Target, a YraN family protein from Marinicella: MGTIHRWLRDCLAQISSRWGRSAQDLSQWAITSGQQAERAAELYLRRQGLSTLERNFNTPMGEIDLIMRQGEHLVFIEVKYRQQTDWASALETVTWAKQQRIIKAAKQYLQRHRQHQVLACRFDVLGIDCVDGCNQFKWVQHAFE
Starting binder, a 63-residue minibinder: RRFTEADVRAAERLVRRFRRYYRRARRLYNSGGGRDDPLIRLAYHRTKAAYESAQVLLDMVRE

Modelled complex:
């Protein structure tokens, strides 16, 4: 086992031990609600270069967790969170019925914000799997249409 | 609940530590043959996730 592989194993061990203790000390980081998941997703996507236009856009026909802009794209984002003790991914598909509700809400958003109608629209899913207190972000662009 | 200055410093230390781990794992991953090494792949993905999570934590703590 080379010096590089020893360093890699030590690194992995440090992630498990140091992250868990620090996250427990910062109890608000533990995502226990949809609102916390949506905020974490927003902050992650901002670091990817997206800017927030709206949060929790609600209509009688449906709701959208996040509406953001990435260059010339208007991005409608569904956030999915799983507090993890099993192996299933937070990226479980959005049901067809949920997709239709999101699309209806997106149409209402565009009617209310005509200045954004020139942008190309995209529907994304941002999954968050919490493993040992560490959030793993999985961003699926163009998840449905 | 508002975070304290001690919380900010703790989050900053996590970001610095995991950034160092991620950057080295990324260099190994992008080097010739690195992507084919299972341990390098695991470390790259795990350090990337840890770094990203620490960054989001710091952003939240600074709010």
């Amino acid at each position: 086992m080379g010096t590089i592989h020893r360093w890699l194993r030590d690194c992995l061990a440090q992630i498990s031990s140091r992250w868990g203790r620090s996250a427990q000390d910062l109890s608000q980081w533990a995502i226990t609600s949809g609102q916390q998941a949506e905020r974490a997703a927003e902050l992650y996507l901002r670091r990817q270069g997206l800017s927030t236009l709206e949060r929790n856009f609600n209509t009688p026909m449906g709701e959208i967790d996040l509406i953001m802009r990435q260059g010339e794209h208007l991005v409608f984002i569904e956030v999915k969170y799983r507090q993890q003790t099993d192996w299933a991914s937070a990226l479980e598909t959005v049901t067809w019925a949920k997709q239709q509700r999101i699309i209806k809400a997106a149409k209402q958003y565009l009617q209310r914000h005509r200045q954004h109608q020139v942008l190309a629209c995209r529907f994304d899913v941002l999954g968050i799997d919490c493993v040992d207190g560490c959030n793993q972000f999985k961003w699926v662009q163009h998840a449905f249409e | 609940r508002r975070f304290t200055e001690a919380d900010v410093r703790a989050a900053e230390r996590l970001v610095r530590r995991f950034r160092r781990y991620y950057r080295r794992a990324r260099r190994l991953y992008n080097s010739g043959g690195g992507r084919d090494d299972p341990l390098i792949r695991l470390a790259y993905h795990r350090t990337k996730a840890a770094y990203e999570s620490a960054q989001v934590l710091l952003d939240m703590v600074r709010e």

Let's look at the site first. On the target, one wall is a helix running from Ile4 to Ile15, with Trp7, Leu8, Cys11 and Leu12 facing the binder. Arg18 and Trp19 follow in a loop, and Gln28 and Trp29 sit nearby. A second helical stretch offers Arg39, Ala40, Leu43, Tyr44 and Arg47, and a strand from Cys134 to Phe137 completes the surface. So the site is greasy and aromatic, with positive charge around it.

The binder answers with two helices. In helix 1, Leu14, Phe18, Tyr21, Arg24 and Leu28 lie along the first target helix. In helix 2, Leu39, Ile40, Leu42 and Ala43 continue that contact, Val56 sits among target Ala40, Leu43, Tyr44 and Phe137, and binder Asp59 and Glu63 form salt bridges with target Arg47 and Arg39.

Everything here, structures and binding outcomes alike, is computed; nothing has been measured. Each design edits the parent sequence, meaning the best design so far, and replaces it only if it is predicted to bind better.

## Design 1: positions 7 and 57

The predicted binding outcome for p.Asp7Glu + p.Leu57Phe, with the parent sequence as the point of comparison, is a wash. The parent sequence stays as it is. Position 7 is early in helix 1, and its side chain rests on target Leu26 both before and after the edit. Position 57 is in helix 2, where the parent's leucine touches target Leu26 and Trp29. Phenylalanine keeps both and adds Trp19. One greasy side chain replaces another here, which probably explains why so little changes.

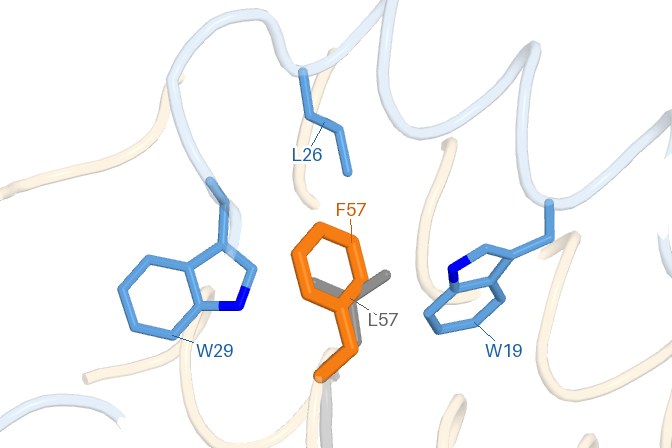
Close-up of p.Leu57Phe, with the old side chain in gray, the new one in orange and target residues Trp19, Leu26 and Trp29 in blue. Dashes in these pictures mark polar contacts in a single prediction; the text goes by what most predictions agree on, which may be fewer bonds.

## Design 2: positions 42 and 63

Once p.Leu42Ile + p.Glu63Gln is introduced, the binder becomes neither a tighter nor a weaker binder, as far as the model can tell. Neither edit is carried forward. In helix 2, Ile42 sits against target Leu12 just as Leu42 does. At the tail of the binder, Glu63 forms a salt bridge with target Arg39, while the neutral Gln63 has only slight contact with it. The contacts alone would suggest a cost, and the prediction shows none. Perhaps a charge pair at the edge of the interface contributes little.

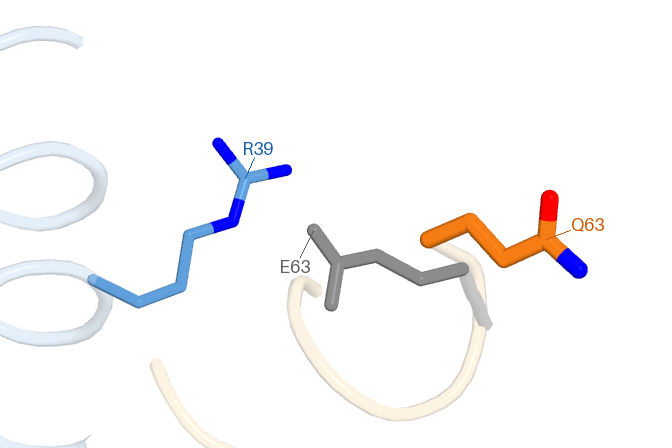
Close-up of p.Glu63Gln beside target Arg39.

## Design 3: positions 39 and 60

As for p.Leu39Met + p.Met60Ala, the binder ends up binding worse, by prediction, and the parent sequence is kept. Position 39 opens helix 2, and methionine there keeps leucine's neighbours on the target: His5, Leu8 and Arg9. Position 60 is near the other end of that helix. Met60 lies against target Leu43, and the much shorter Ala60 hardly reaches it. A few contacts appear elsewhere, including binder Glu52 with target Phe137, yet the prediction still falls. The lost bulk at position 60 is a plausible reason, though the two edits are never separated.

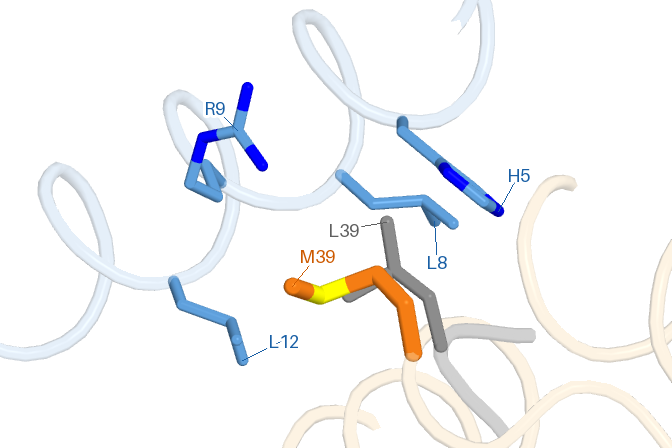
Close-up of p.Leu39Met with target residues His5, Leu8, Arg9 and Leu12.

## Design 4: positions 1, 52 and 55

Introducing p.Arg1Glu + p.Glu52Leu + p.Gln55Met is predicted to lower binding to the target, and by a large margin. The parent sequence stands. In it, Arg1 lies on target Gln28 from the loop before helix 1, while Glu52 and Gln55, both in helix 2, contact target Tyr44 and Arg47. For the edited binder the model finds no placement it trusts, so the new contacts can't be read. Two of the edits put greasy side chains where polar ones were, one of them beside a charged arginine. That may hurt, but three edits arrive together and none can be singled out.

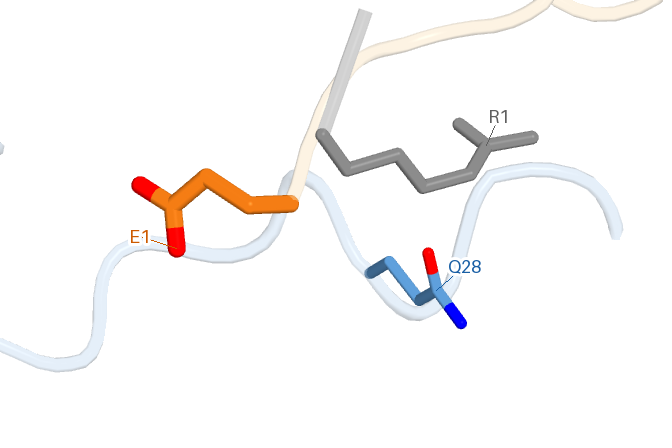
Close-up of p.Arg1Glu near target Gln28.

## Design 5: positions 7 and 40

The predicted binding outcome for p.Asp7Gly + p.Ile40Thr, with the parent sequence as the point of comparison, is a wash, so the parent sequence continues unchanged. Both edits trim the binder. Asp7 rests on target Leu26, and Gly7, with no side chain, scarcely meets it. Ile40, in helix 2, sits on target Leu8, and the smaller, more polar Thr40 mostly loses that contact. Meanwhile binder Leu14 picks up target Arg18, Ala25 picks up Trp7 and Ala49 picks up Gln136. These gains may offset the losses.

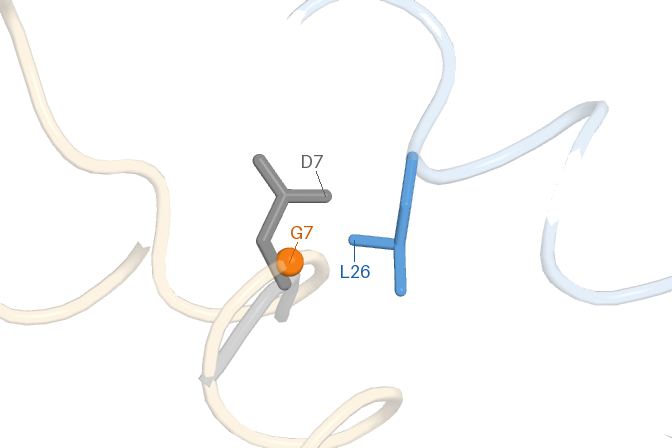
Close-up of p.Asp7Gly near target Leu26.

## Design 6: positions 47 and 52

Once p.Thr47Trp + p.Glu52Lys is introduced, the binder becomes a far weaker binder in the model's estimate, and neither edit is kept. Both positions are in helix 2. In the parent sequence, the compact Thr47 touches target Ile15 and Glu52 lies against target Tyr44. The edits bring in a very large side chain and reverse a charge. The model no longer commits to a bound arrangement, so we can't see what replaces the old contacts. Tryptophan's size may simply be too much for the space threonine fills, but the lysine could matter as well.

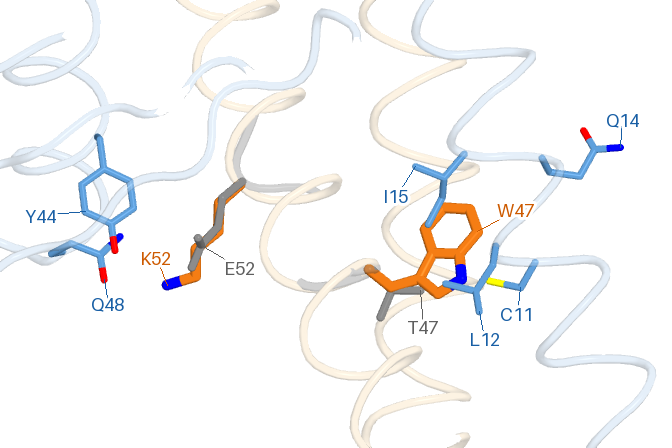
Close-up of p.Thr47Trp and p.Glu52Lys, laid onto the earlier design's pose, with target residues Cys11, Leu12, Gln14, Ile15, Tyr44 and Gln48.

## Design 7: positions 37, 52 and 54

As for p.Asp37Gln + p.Glu52Arg + p.Ala54Phe, the binder ends up binding worse, according to the prediction. The parent sequence remains. Asp37, in the loop between the helices, hydrogen-bonds to target His5, and Gln37 keeps only a faint contact. Glu52 lies on target Tyr44, whereas Arg52 finds no lasting partner. Ala54 grazes target Trp19, while Phe54 only grazes Cys134. Over in helix 1, Leu14 and Phe18 both lose target Trp19. A bulky phenylalanine in place of a small alanine may disturb that packing, though the other two edits also cost contacts.

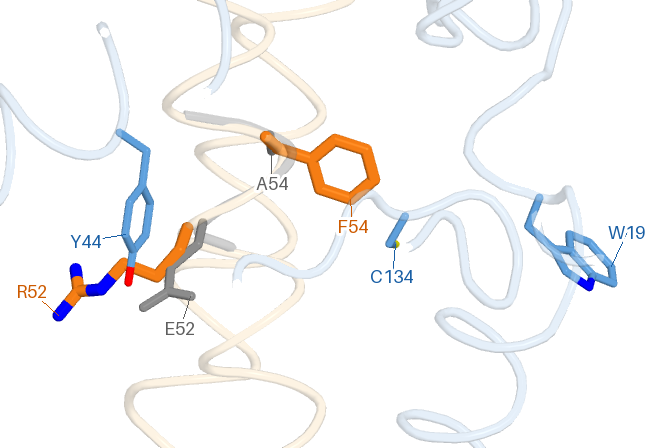
Close-up of p.Glu52Arg and p.Ala54Phe with target residues Trp19, Tyr44 and Cys134.

## Design 8: positions 25 and 59

Introducing p.Ala25Gly + p.Asp59Ile is expected to lower binding to the target, again by a large margin, and the parent sequence is retained. Position 25, in helix 1, hardly meets target Trp7 with either residue. Position 59, late in helix 2, changes more. Asp59 touches target Leu43 and forms a salt bridge with target Arg47. Ile59 still rests on both residues, but it has no charge to offer the arginine. Losing that pairing is a reasonable suspect, with the caveat that the glycine comes along too.

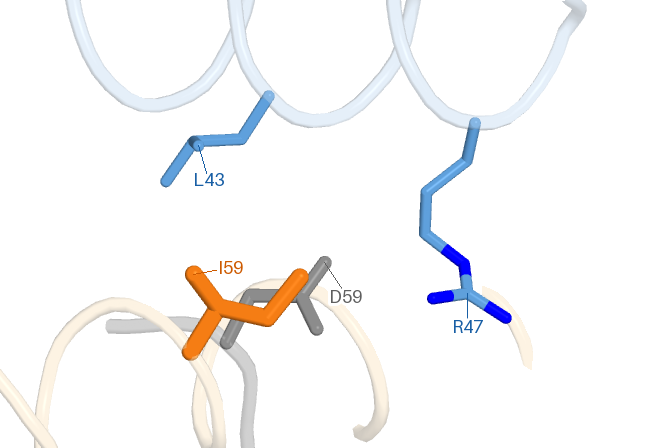
Close-up of p.Asp59Ile with target residues Leu43 and Arg47.

## Design 9: positions 17, 43 and 56

The predicted binding outcome for p.Arg17His + p.Ala43Lys + p.Val56Ala, with the parent sequence as the point of comparison, is a loss, and a large one. Nothing is carried forward. In the parent sequence, Arg17 of helix 1 sits close to target Arg18, like charge facing like. Ala43 lies on target Leu8, and Val56 touches Ala40, Leu43, Tyr44 and Phe137. The edited binder gets no trustworthy placement. Lysine brings a charge to a greasy spot, which may be costly, but trimming Val56 could be just as harmful.

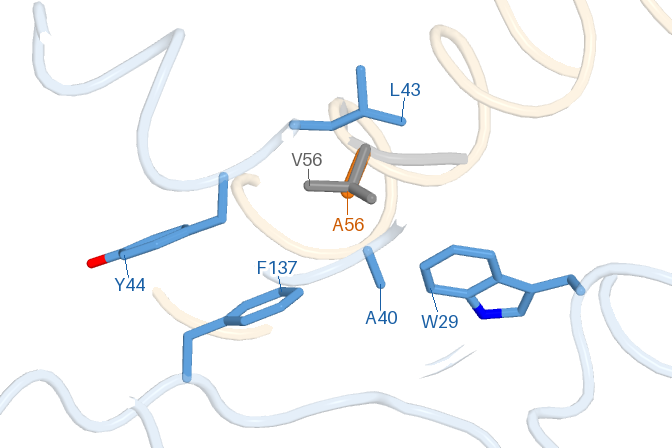
Close-up of p.Val56Ala, laid onto the earlier design's pose, with target residues Trp29, Ala40, Leu43, Tyr44 and Phe137.

## Design 10: positions 17, 56 and 59

Once p.Arg17Asn + p.Val56Ile + p.Asp59Ser is introduced, the binder becomes a much weaker binder, by prediction, and the parent sequence holds. Asn17 removes the positive charge near target Arg18. Ile56 is slightly larger than the valine that meets the target's Ala40, Leu43, Tyr44 and Phe137. Ser59 cannot supply the negative charge that Asp59 gives to target Arg47. The model again has no confidence in where the binder sits. The missing salt bridge fits the result, but the design doesn't isolate it.

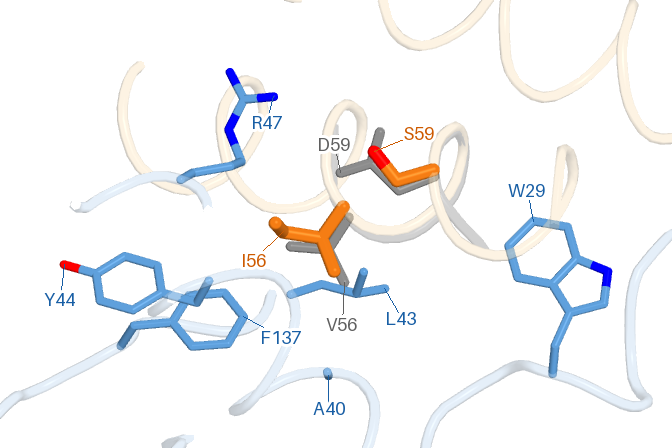
Close-up of p.Val56Ile and p.Asp59Ser with target residues Trp29, Ala40, Leu43, Tyr44, Arg47 and Phe137.

## Design 11: positions 54 and 56

As for p.Ala54Thr + p.Val56Met, the binder ends up binding far worse in the prediction, so the parent sequence stays put. Ala54 only grazes target Trp19, and threonine is a modest enlargement. Val56 has four target neighbours, and methionine is longer and more flexible. No reliable bound pose comes back. A longer side chain may not suit the space around Val56, although Thr54 could share the blame.

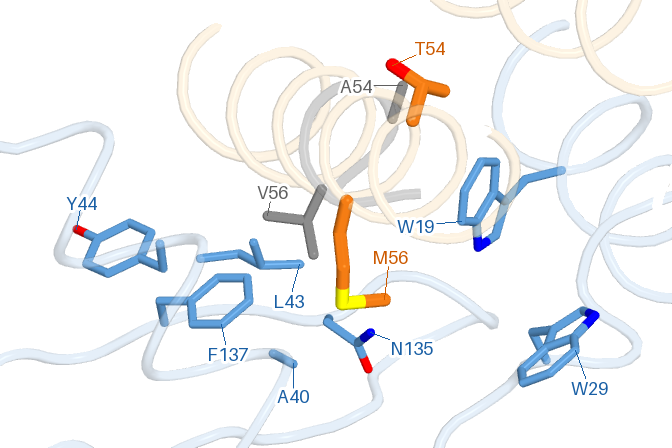
Close-up of p.Ala54Thr and p.Val56Met with target residues Trp19, Trp29, Ala40, Leu43, Tyr44, Asn135 and Phe137.

## Design 12: positions 21 and 28

Introducing p.Tyr21Ile + p.Leu28Ala is predicted to leave binding to the target intact, and the parent sequence is unchanged. Both positions are in helix 1. Tyr21 touches target Cys11, Gln14 and Ile15, and Ile21 keeps only Cys11. Leu28 sits on target Ile4 and Leu8, and Ala28 holds on to neither. That is a fair amount of contact to lose for no predicted penalty, and the contacts don't tell us why.

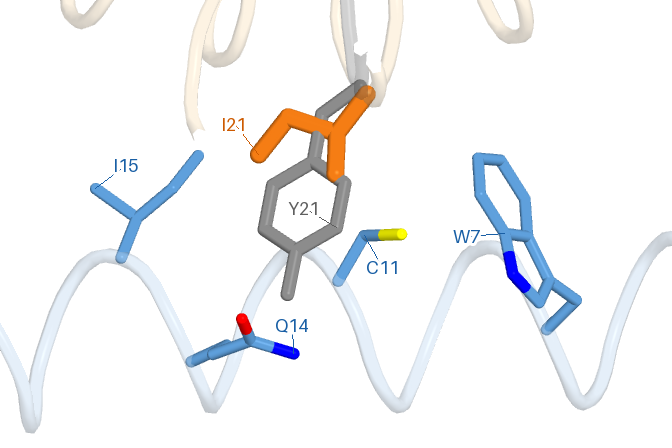
Close-up of p.Tyr21Ile with target residues Trp7, Cys11, Gln14 and Ile15.

## Design 13: positions 53, 57 and 63

The predicted binding outcome for p.Ser53Ile + p.Leu57Ile + p.Glu63Arg, with the parent sequence as the point of comparison, is a large loss. The parent sequence is kept. Ser53, in helix 2, touches target Trp19 and hydrogen-bonds to the backbone of target Asn135, which isoleucine's side chain cannot do. Leu57 contacts target Leu26 and Trp29. Glu63 pairs with target Arg39, and arginine there would set like charge against like. The model offers no dependable pose, so the share of each edit stays unknown.

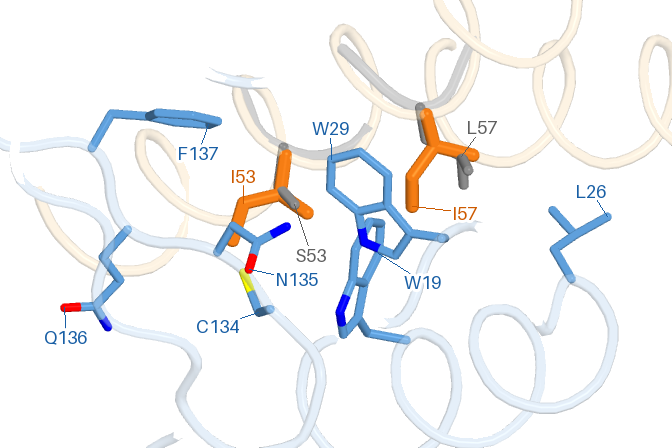
Close-up of p.Ser53Ile and p.Leu57Ile, laid onto the earlier design's pose, with target residues Trp19, Leu26, Trp29, Cys134, Asn135, Gln136 and Phe137.

## Design 14: positions 21, 53 and 61

Once p.Tyr21Leu + p.Ser53Asp + p.Val61Ala is introduced, the binder becomes a tighter binder, by prediction. All three edits go forward in a new parent sequence. Leu21 gives up target Gln14 and Ile15, keeps Cys11 and gains Trp7. Asp53 trades Trp19 for Cys134 and Asn135, and it hydrogen-bonds to Asn135 as well as to that residue's backbone. Position 61 has no steady target contact either way. Elsewhere, binder Arg46 gains target Ile15. The extra polar contact at Asn135 likely helps, but Leu21 may contribute too.

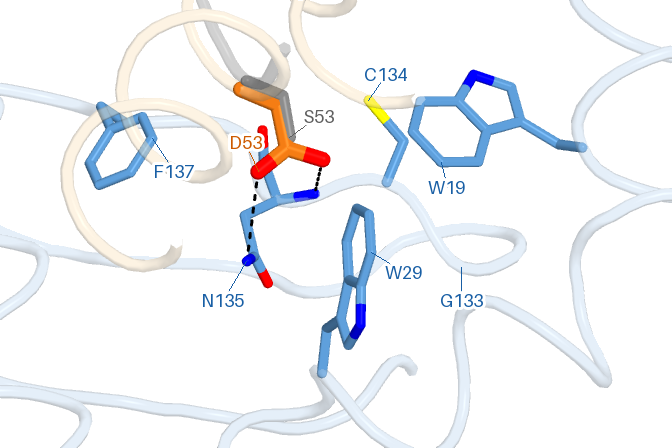
Close-up of p.Ser53Asp with target residues Trp19, Trp29, Gly133, Cys134, Asn135 and Phe137.

## Design 15: positions 32 and 43

As for p.Gly32Pro + p.Ala43Val, the binder ends up binding better, the model predicts, and both edits join the parent sequence. Position 32 is in the loop between the helices and touches nothing on the target before or after. In this parent sequence, Ala43 only brushes target Leu8 and Leu12. Val43 settles firmly on both and adds Cys11. Binder Arg1 gains target Trp29, while Thr47 loses Ile15. A little more greasy surface in a greasy spot is a sensible explanation, though the proline may also help.

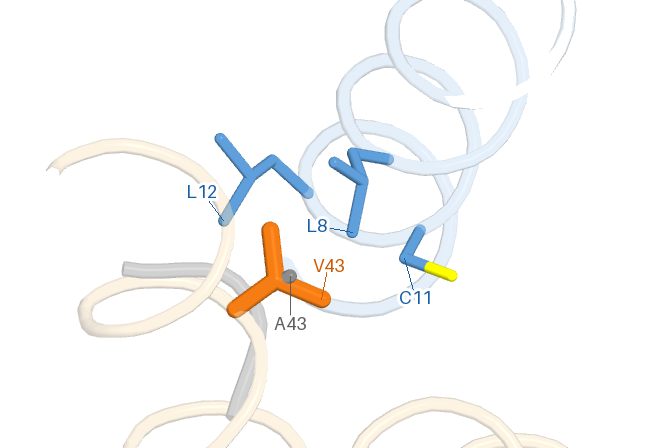
Close-up of p.Ala43Val with target residues Leu8, Cys11 and Leu12.

## Design 16: positions 10 and 57

Introducing p.Ala10Leu + p.Leu57Lys is predicted to raise binding to the target, and both edits are carried forward. Leu10, in helix 1, only grazes target Trp19 and Trp29, where alanine reached nothing. Leu57 rests on target Trp29. Lys57 touches both tryptophans and hydrogen-bonds to the backbone of target Gly133. Binder Ala11 and Ala54 also gain Trp19, while Arg1 loses Trp29 and Ala49 loses Gln136. Lysine's long chain with a polar end suits this mixed surrounding, which may explain part of the gain.

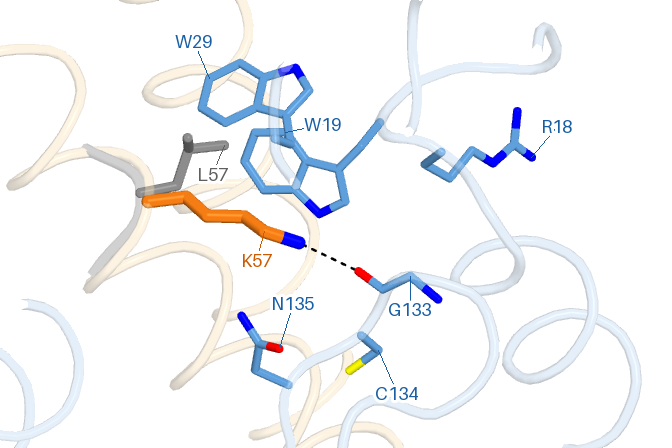
Close-up of p.Leu57Lys with target residues Arg18, Trp19, Trp29, Gly133, Cys134 and Asn135.

## Where the binder ends up

This last design is the best of the series, and it is predicted to bind far better than the starting one. It carries p.Ala10Leu + p.Tyr21Leu + p.Gly32Pro + p.Ala43Val + p.Ser53Asp + p.Leu57Lys + p.Val61Ala. The model is confident of its interface, but whether it binds in reality is unknown.

Final binder: RRFTEADVRLAERLVRRFRRLYRRARRLYNSPGGRDDPLIRLVYHRTKAAYEDAQVKLDMARE

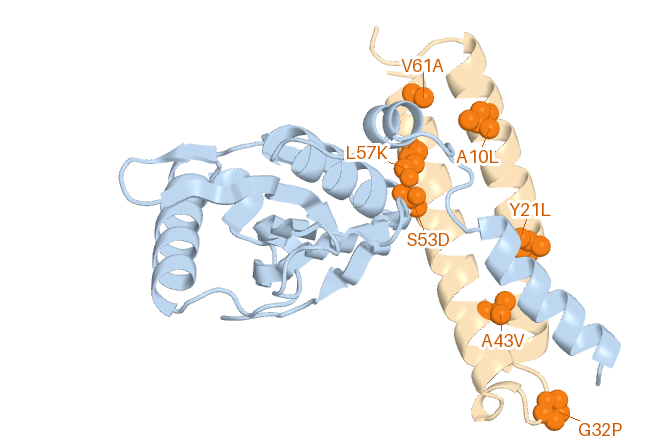
The whole final complex, with the target in pale blue, the binder in pale orange and the side chains that differ from the start shown as orange spheres.

## What this target wants

The predictions favor a greasy seam between the binder's two helices and the first target helix. Leu21 and Val43 serve it in the final design. Position 43 seems to want a modest greasy side chain: valine arrives with a gain, lysine with a large loss, each in company. Position 21 is more forgiving, since isoleucine comes through level.

Further along helix 2, the predictions favor keeping Val56. Alanine, isoleucine and methionine all appear in designs with large losses, though never alone. Glu52 looks similar: leucine, lysine and arginine each come with a loss, always beside other edits. Asp59, facing target Arg47, is also worth keeping, since both designs that remove its charge fall sharply.

Near the strand, position 53 favors a side chain that can hydrogen-bond to target Asn135. Aspartate comes with a gain, and isoleucine with a large loss. Position 57 accepts more than one answer: phenylalanine is level, lysine comes with a gain, and isoleucine appears only in a failing trio.

The rim is looser. Position 7 tolerates glutamate and glycine, and Glu63 can become glutamine at no predicted cost, though arginine there appears in a large loss. What the predictions advise against is a charge in the greasy seam, great bulk at position 47, and positive charge set against the target's arginines. Most of these edits traveled in groups, so treat each lesson as a lead to test one edit at a time.